A minibinder against a DUF1508 domain-containing protein

The surface this binder covered was the exposed edge of a beta sheet, together with the helices and loops beside it. It belonged to a DUF1508 domain-containing protein from Streptomycetaceae, of which the sequence here may be a single domain.

Target sequence: MGDVLVGRGRCSAAQVGDGLYGWRLKALNGRVVGVSVPCYRTEEAALTACQALCLEGAVAIAEHARIAHVHQGVGWVWTVSLTAGRPLARSPRAYERYGTCRKSLGSFVALLEEVAA

Starting binder, 68 residues long: GPPPHYFKVEFSSADAILDFVEDLKEDEPDKPEEIAELKRLAEQYKKTGDEEIMRQIDALTKRILFGQ

Structure prediction before any mutation:
Amino acid sequence: MGDVLVGRGRCSAAQVGDGLYGWRLKALNGRVVGVSVPCYRTEEAALTACQALCLEGAVAIAEHARIAHVHQGVGWVWTVSLTAGRPLARSPRAYERYGTCRKSLGSFVALLEEVAA
Amino acid sequence: GPPPHYFKVEFSSADAILDFVEDLKEDEPDKPEEIAELKRLAEQYKKTGDEEIMRQIDALTKRILFGQ
């Protein structure tokens, strides 16, 4: 089984604005487990960034994560960044409960560990 | 499996801390005294807005989640 092919099959690009793209990382069942923070000029750039993340693996980003409560009514979100402090990925949505957000972050990290194996 | 991943928890308001306390009762059932203290601090922060209390909340949160 080819790990590179599995990683590519889990990344997708989506339009996030006027001529701007982001990536989504999906679990095997199709659930989105994380999305890009940066915007990209093309679908290809977004996919390349997601595939690079999958190759770098969870170790590169798992040391630098935040779980934050954002405004009453938005909820809990997570972000991860590279050691330089620039956000790379975030939760696909906000969560009402801290525990759900923490588990969402855990699922993202676990998926990256599976792809790297 | 690999150990739990280190992260920082950030709060937008005192009410967010109180919601977090309720979640911790389910997620950290072995630490009732620390969770009760976190609730007391959150209530004090709600009344006063004292940023020294927020620093104590942050420190206690790290102890509850990571043993630090």

Nothing was measured in a laboratory: every structure was computed, and every effect was judged from those predictions.

In the starting model, the binder's first strand paired with the sheet through backbone hydrogen bonds to target Ala65, Ile67 and His69. Its first helix lay against target Trp76, Arg97 and Tyr98. Each candidate carried one replacement and was compared with the running best, which at first was the starting binder.

Candidate 1. Changing binder Ser12 to Gln was predicted to be deleterious. Just past the first strand, serine had hydrogen-bonded to both the backbone and the side chain of target His69. Glutamine still touched His69 and reached the backbone of target His71, but gave up the original bonds. A short side chain probably suited this close approach better.

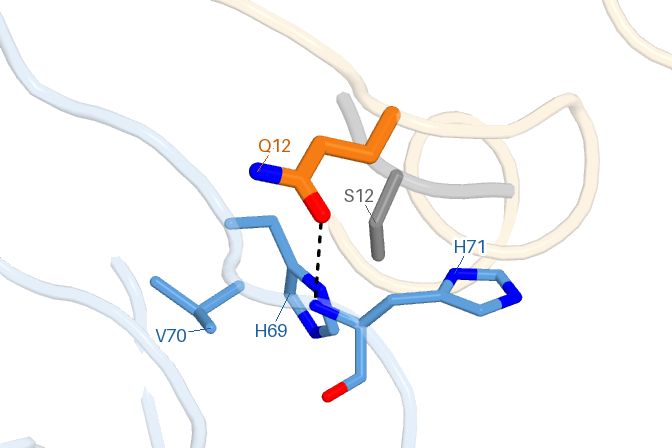
Binder Ser12 to Gln, with the old side chain in gray, the new one in orange, and target His69, Val70 and His71 in blue. Only one of the repeated predictions is pictured each time, with dashes for its possible hydrogen bonds; the discussion ignores those that don't recur across predictions.

Candidate 2. Binder His5 to Tyr was predicted to be beneficial, and it became the running best. In the binder's opening loop, histidine had only grazed target Ala62. Tyrosine settled against Leu105 and Val109 on a target helix, and covering those hydrophobic side chains was the likely source of the gain.

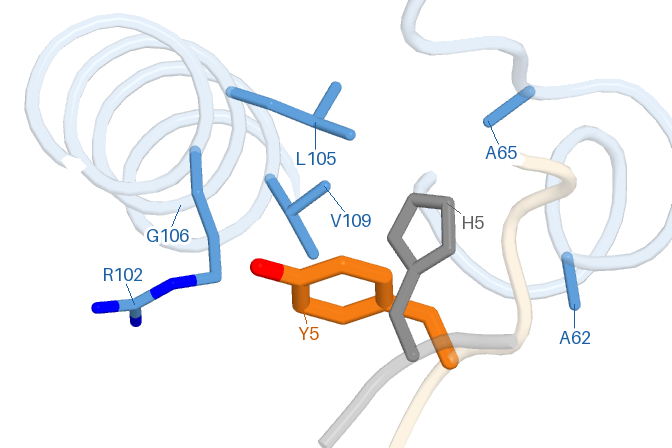
Binder His5 to Tyr, with target Ala62, Leu105 and Val109.

Candidate 3. For binder Ala16 to Asp, the prediction was strongly deleterious. Alanine, in the first helix, had rested on target His69. Aspartate kept that contact and even added a hydrogen bond, while binder Asp27 lost a salt bridge to target Arg102. Taking a charged group partly out of water may have cost more than the new bond repaid.

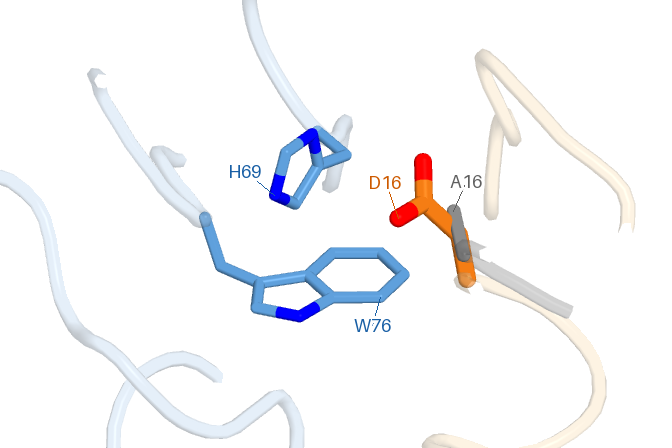
Binder Ala16 to Asp, beside target His69 and Trp76.

Candidate 4. Binder Glu10 to Phe was predicted to be neutral, so glutamate stayed. This strand position traded a salt bridge with target Arg66 for packing against the same residue, and kept its backbone bonds to target Ile67 and His69. Either side chain seemed acceptable with the strand pairing intact.

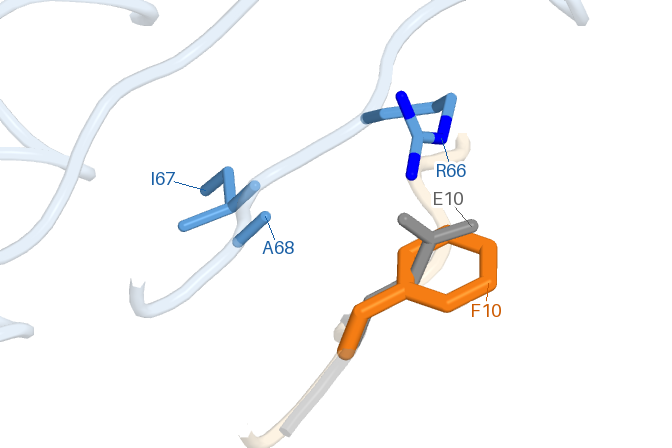
Binder Glu10 to Phe, with target Arg66, Ile67 and Ala68.

Candidate 5. Changing binder Phe7 to His was predicted to be beneficial, and the replacement was carried forward. Just before the strand, phenylalanine had nestled among target Ala65, Ile67, Tyr98, Arg102 and Leu105. Histidine kept all those neighbors and added a hydrogen bond to Tyr98. The pocket apparently favored a ring that also offered a polar atom.

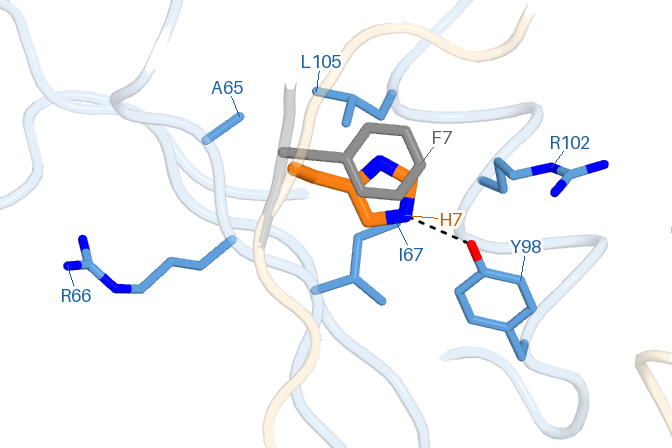
Binder Phe7 to His, among target Ala65, Ile67, Tyr98, Arg102 and Leu105.

Candidate 6. At the same position, binder His7 to Tyr came out neutral in the prediction, and histidine remained. Tyrosine lost the contact with target Arg102 but preserved the rest of the pocket, including a hydrogen bond to target Tyr98. That supported the idea that a ring able to hydrogen-bond was what counted.

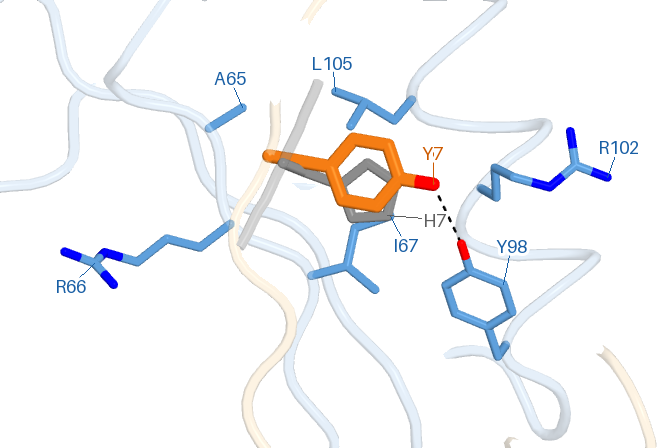
Binder His7 to Tyr, with target Ile67, Tyr98 and Arg102.

Candidate 7. Binder Glu26 to Pro had a deleterious predicted effect. Glutamate had formed a salt bridge with target Arg97, whereas proline found no lasting partner, and the bridge from binder Glu28 to target Arg102 also disappeared. Lacking a backbone amide hydrogen, proline may have unsettled the end of the first helix as well as removing a useful charge.

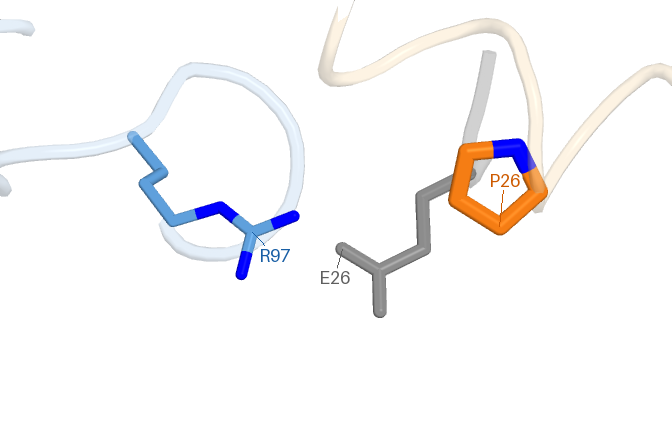
Binder Glu26 to Pro, with target Arg97.

Candidate 8. The replacement of binder Lys8 to Ile was predicted to be neutral and was not kept. Both residues made backbone bonds to target Ala65 and Ile67. Isoleucine also leaned on target Arg66, while some contacts elsewhere fell away. This strand position appeared to contribute mainly through its backbone.

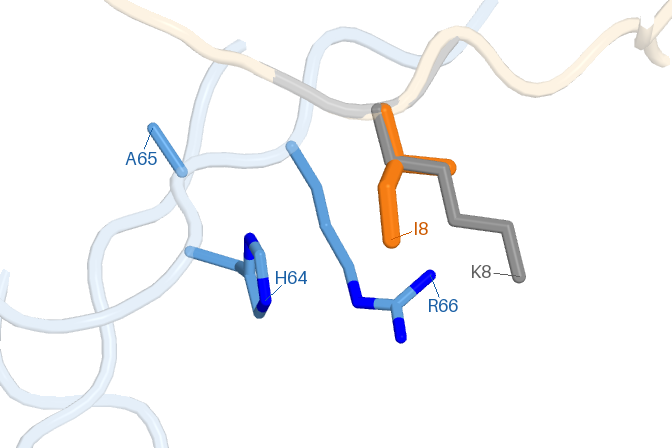
Binder Lys8 to Ile, beside target His64, Ala65 and Arg66.

Candidate 9. Binder His7 to Asp was predicted to be deleterious. Aspartate left the pocket that histidine had filled, instead touching target Glu63 and making a backbone bond to target Ala65. Binder Tyr6 took over some of the packing and the hydrogen bond to target Tyr98, evidently without making up the loss. A small charged group was probably ill suited to this largely hydrophobic pocket.

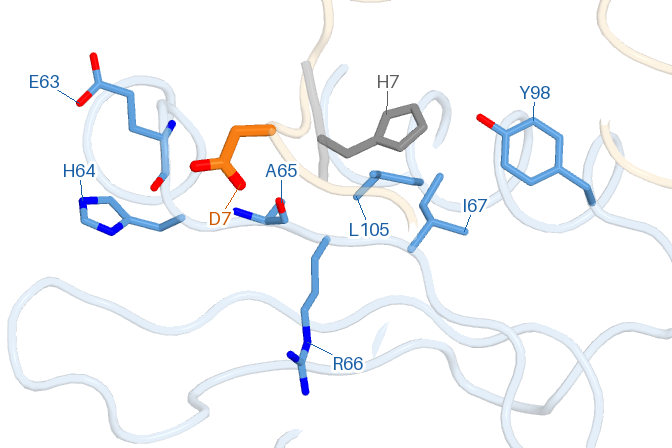
Binder His7 to Asp, with target Glu63, Ala65, Ile67 and Tyr98.

Candidate 10. With binder Tyr5 to Glu, the predicted effect was deleterious. In the running best, tyrosine had lain against target Ala65 and Val109 and hydrogen-bonded to the backbone of target Ala58 and Ala62. Glutamate retained only the Val109 contact, suggesting that a carboxylate was a poor cover for this nonpolar patch.

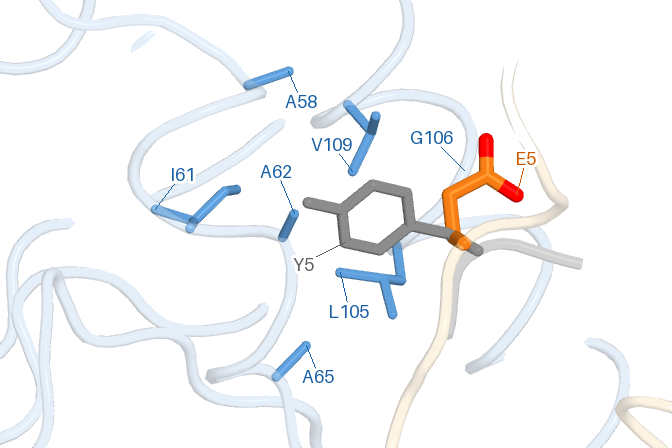
Binder Tyr5 to Glu, with target Ala58, Ala62, Ala65 and Val109.

Candidate 11. Changing binder Val9 to Phe was predicted to be strongly deleterious. Valine had pointed from the strand onto target Trp76. With phenylalanine, the binder could not be placed reliably on the target, so there were no new contacts to interpret. The ring may simply have been too large for the space.

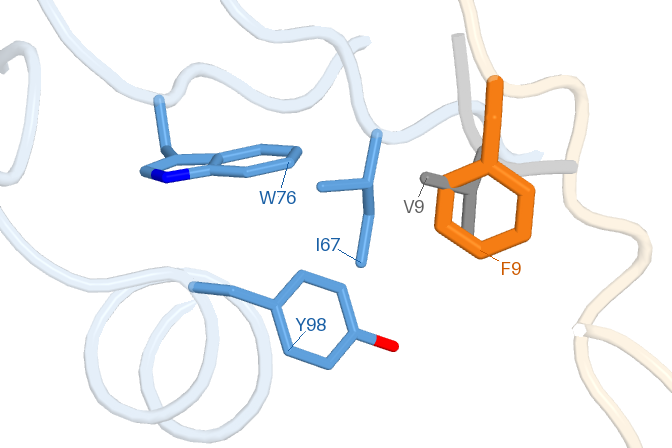
Binder Val9 to Phe, with target Ile67, Trp76 and Tyr98.

Candidate 12. Binder Asp23 to Gln was deleterious by prediction. From the first helix, aspartate had formed a salt bridge with target Arg97, touched target Tyr98 and hydrogen-bonded to its backbone. Glutamine preserved the hydrogen bond but lost the bridge and the Tyr98 packing. The negative charge, and perhaps the shorter reach, seemed to matter.

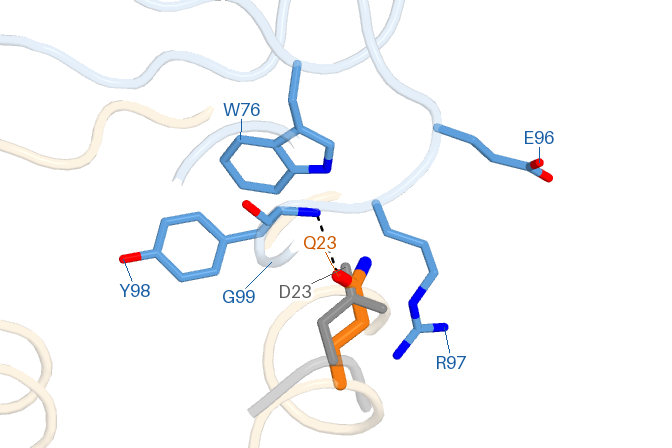
Binder Asp23 to Gln, beside target Arg97 and Tyr98.

Candidate 13. For binder Phe20 to Tyr, the predicted result was strongly deleterious. Both rings extended from the first helix onto target Trp76 and Tyr98, so the contacts did not explain the size of the drop. One possibility was that the added hydroxyl became buried without a hydrogen-bonding partner.

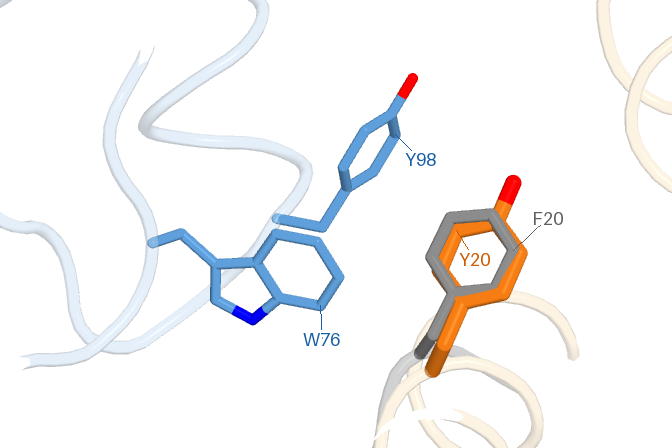
Binder Phe20 to Tyr, with target Trp76 and Tyr98.

Candidate 14. Binder Phe20 to Leu was also predicted to be strongly deleterious. Leucine still met target Tyr98 but no longer reached target Trp76. Taken with the tyrosine result, this suggested that the site needed a side chain both wholly nonpolar and broad enough to span the two target rings.

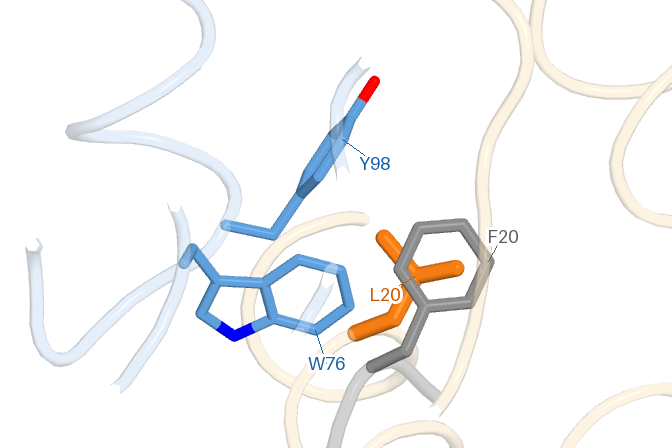
Binder Phe20 to Leu, with target Trp76 and Tyr98.

Candidate 15. Changing binder Asp19 to Arg was predicted to be beneficial, giving a new running best. Aspartate, in the first helix, had made no consistent contact with the target, and arginine only brushed target His69, Trp76 and Glu96. Such light contacts left the gain largely unexplained, although swapping a negative charge for a positive one near Glu96 may have helped.

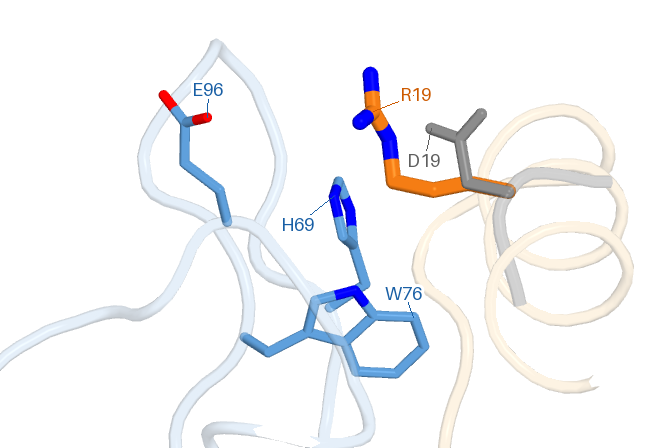
Binder Asp19 to Arg, with target His69, Trp76 and Glu96.

Candidate 16. Binder Glu28 to Tyr was predicted to be deleterious. In the loop after the first helix, a salt bridge to target Arg102 gave way to a hydrogen bond. Next door, binder Asp27 lost its links to target Arg97 and Gly99. This positively charged part of the target seemed to prefer an acidic partner.

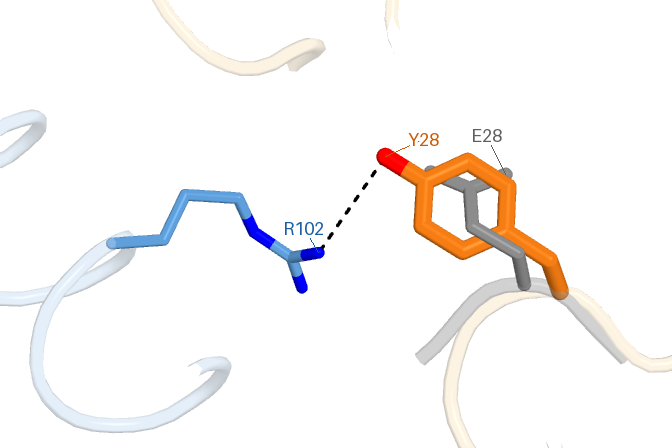
Binder Glu28 to Tyr, beside target Arg102.

Candidate 17. The prediction for binder Ala16 to Val was deleterious. Valine kept alanine's contact with target His69 and added one with target Trp76, but binder Ser12 and Asp23 lost hydrogen bonds to the target backbone. Since aspartate had also fared poorly here, extra bulk may have nudged the helix out of its best position.

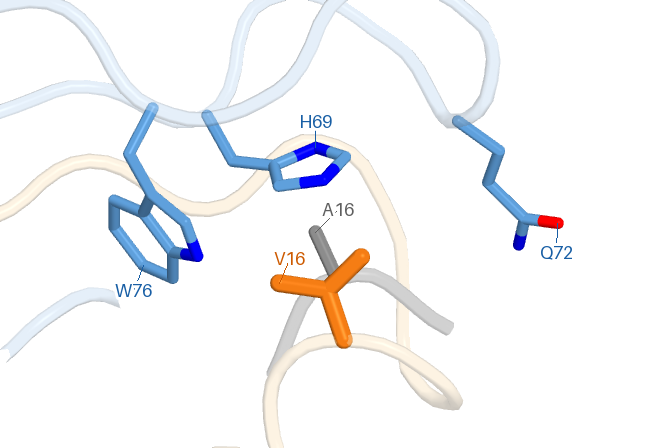
Binder Ala16 to Val, with target His69, Gln72 and Trp76.

Candidate 18. Binder Tyr5 to Ile was predicted to be neutral, and tyrosine was retained. Isoleucine let go of target Ala65 but still covered target Leu105 and Val109. Hydrophobic bulk therefore appeared sufficient at this position, even without a ring or a hydroxyl.

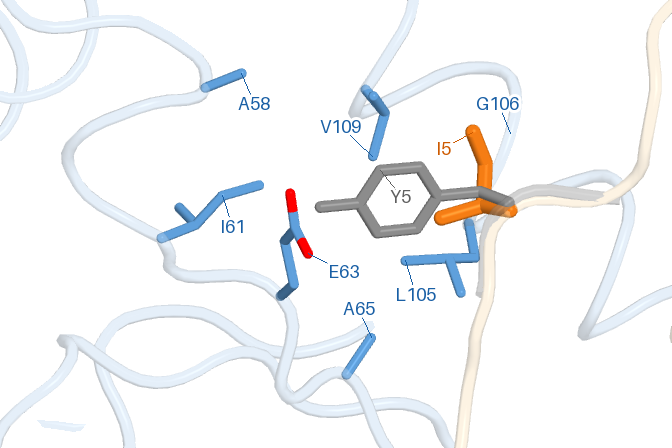
Binder Tyr5 to Ile, with target Ala65, Leu105 and Val109.

Candidate 19. Changing binder Tyr5 to Ser had a deleterious predicted effect. Serine gave up the packing against target Ala65, Leu105 and Val109, and merely skimmed target Ala62, much as the original histidine had. It was probably too small and polar to cover the patch.

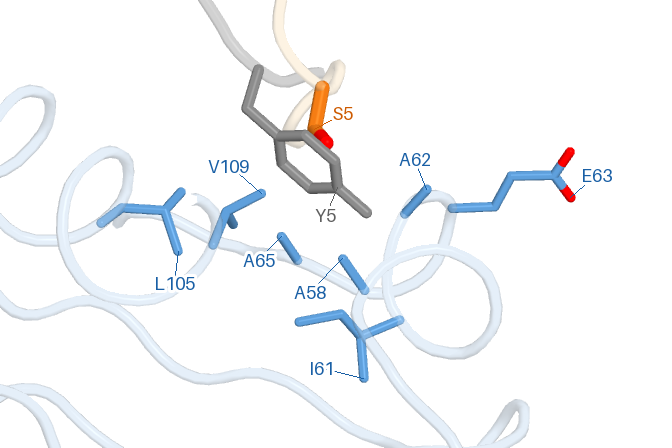
Binder Tyr5 to Ser, with target Ala62, Ala65, Leu105 and Val109.

The best design overall was candidate 15, which combined three binder replacements: His5 to Tyr, Phe7 to His and Asp19 to Arg. It was predicted to be far better than the starting binder, and its interface was modelled with confidence.

Final sequence: GPPPYYHKVEFSSADAILRFVEDLKEDEPDKPEEIAELKRLAEQYKKTGDEEIMRQIDALTKRILFGQ

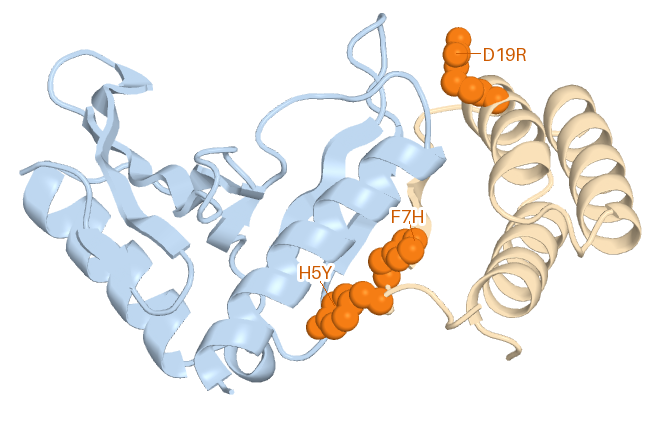
The whole final complex, with the target in pale blue, the binder in pale orange, and the side chains that differ from the start as orange spheres.

So what did this target want from a binder? The predictions favored a strand paired with target Ala65, Ile67 and His69, with some freedom in the side chains at binder positions 8 and 10, and a short hydrogen-bonding serine at 12. Ahead of that strand, they favored a sizeable hydrophobic residue at binder position 5, tyrosine or isoleucine, over target Leu105 and Val109. At binder position 7, they preferred a ring able to hydrogen-bond to target Tyr98, either histidine or tyrosine.

Around target His69, Trp76 and Tyr98, the predicted fit was exacting, and binder Val9, Ala16 and Phe20 outperformed every alternative tried. Facing target Arg97 and Arg102, acidic residues were favored at binder positions 23, 26 and 28, while arginine did better than aspartate at binder position 19, near target Glu96.

The binder changes to avoid, by these predictions, were extra bulk at 9, 12 or 16, an acid at 5, 7 or 16, a small polar residue at 5, a smaller or more polar substitute for Phe20, and removal of the negative charges that met the target's Arg97 and Arg102.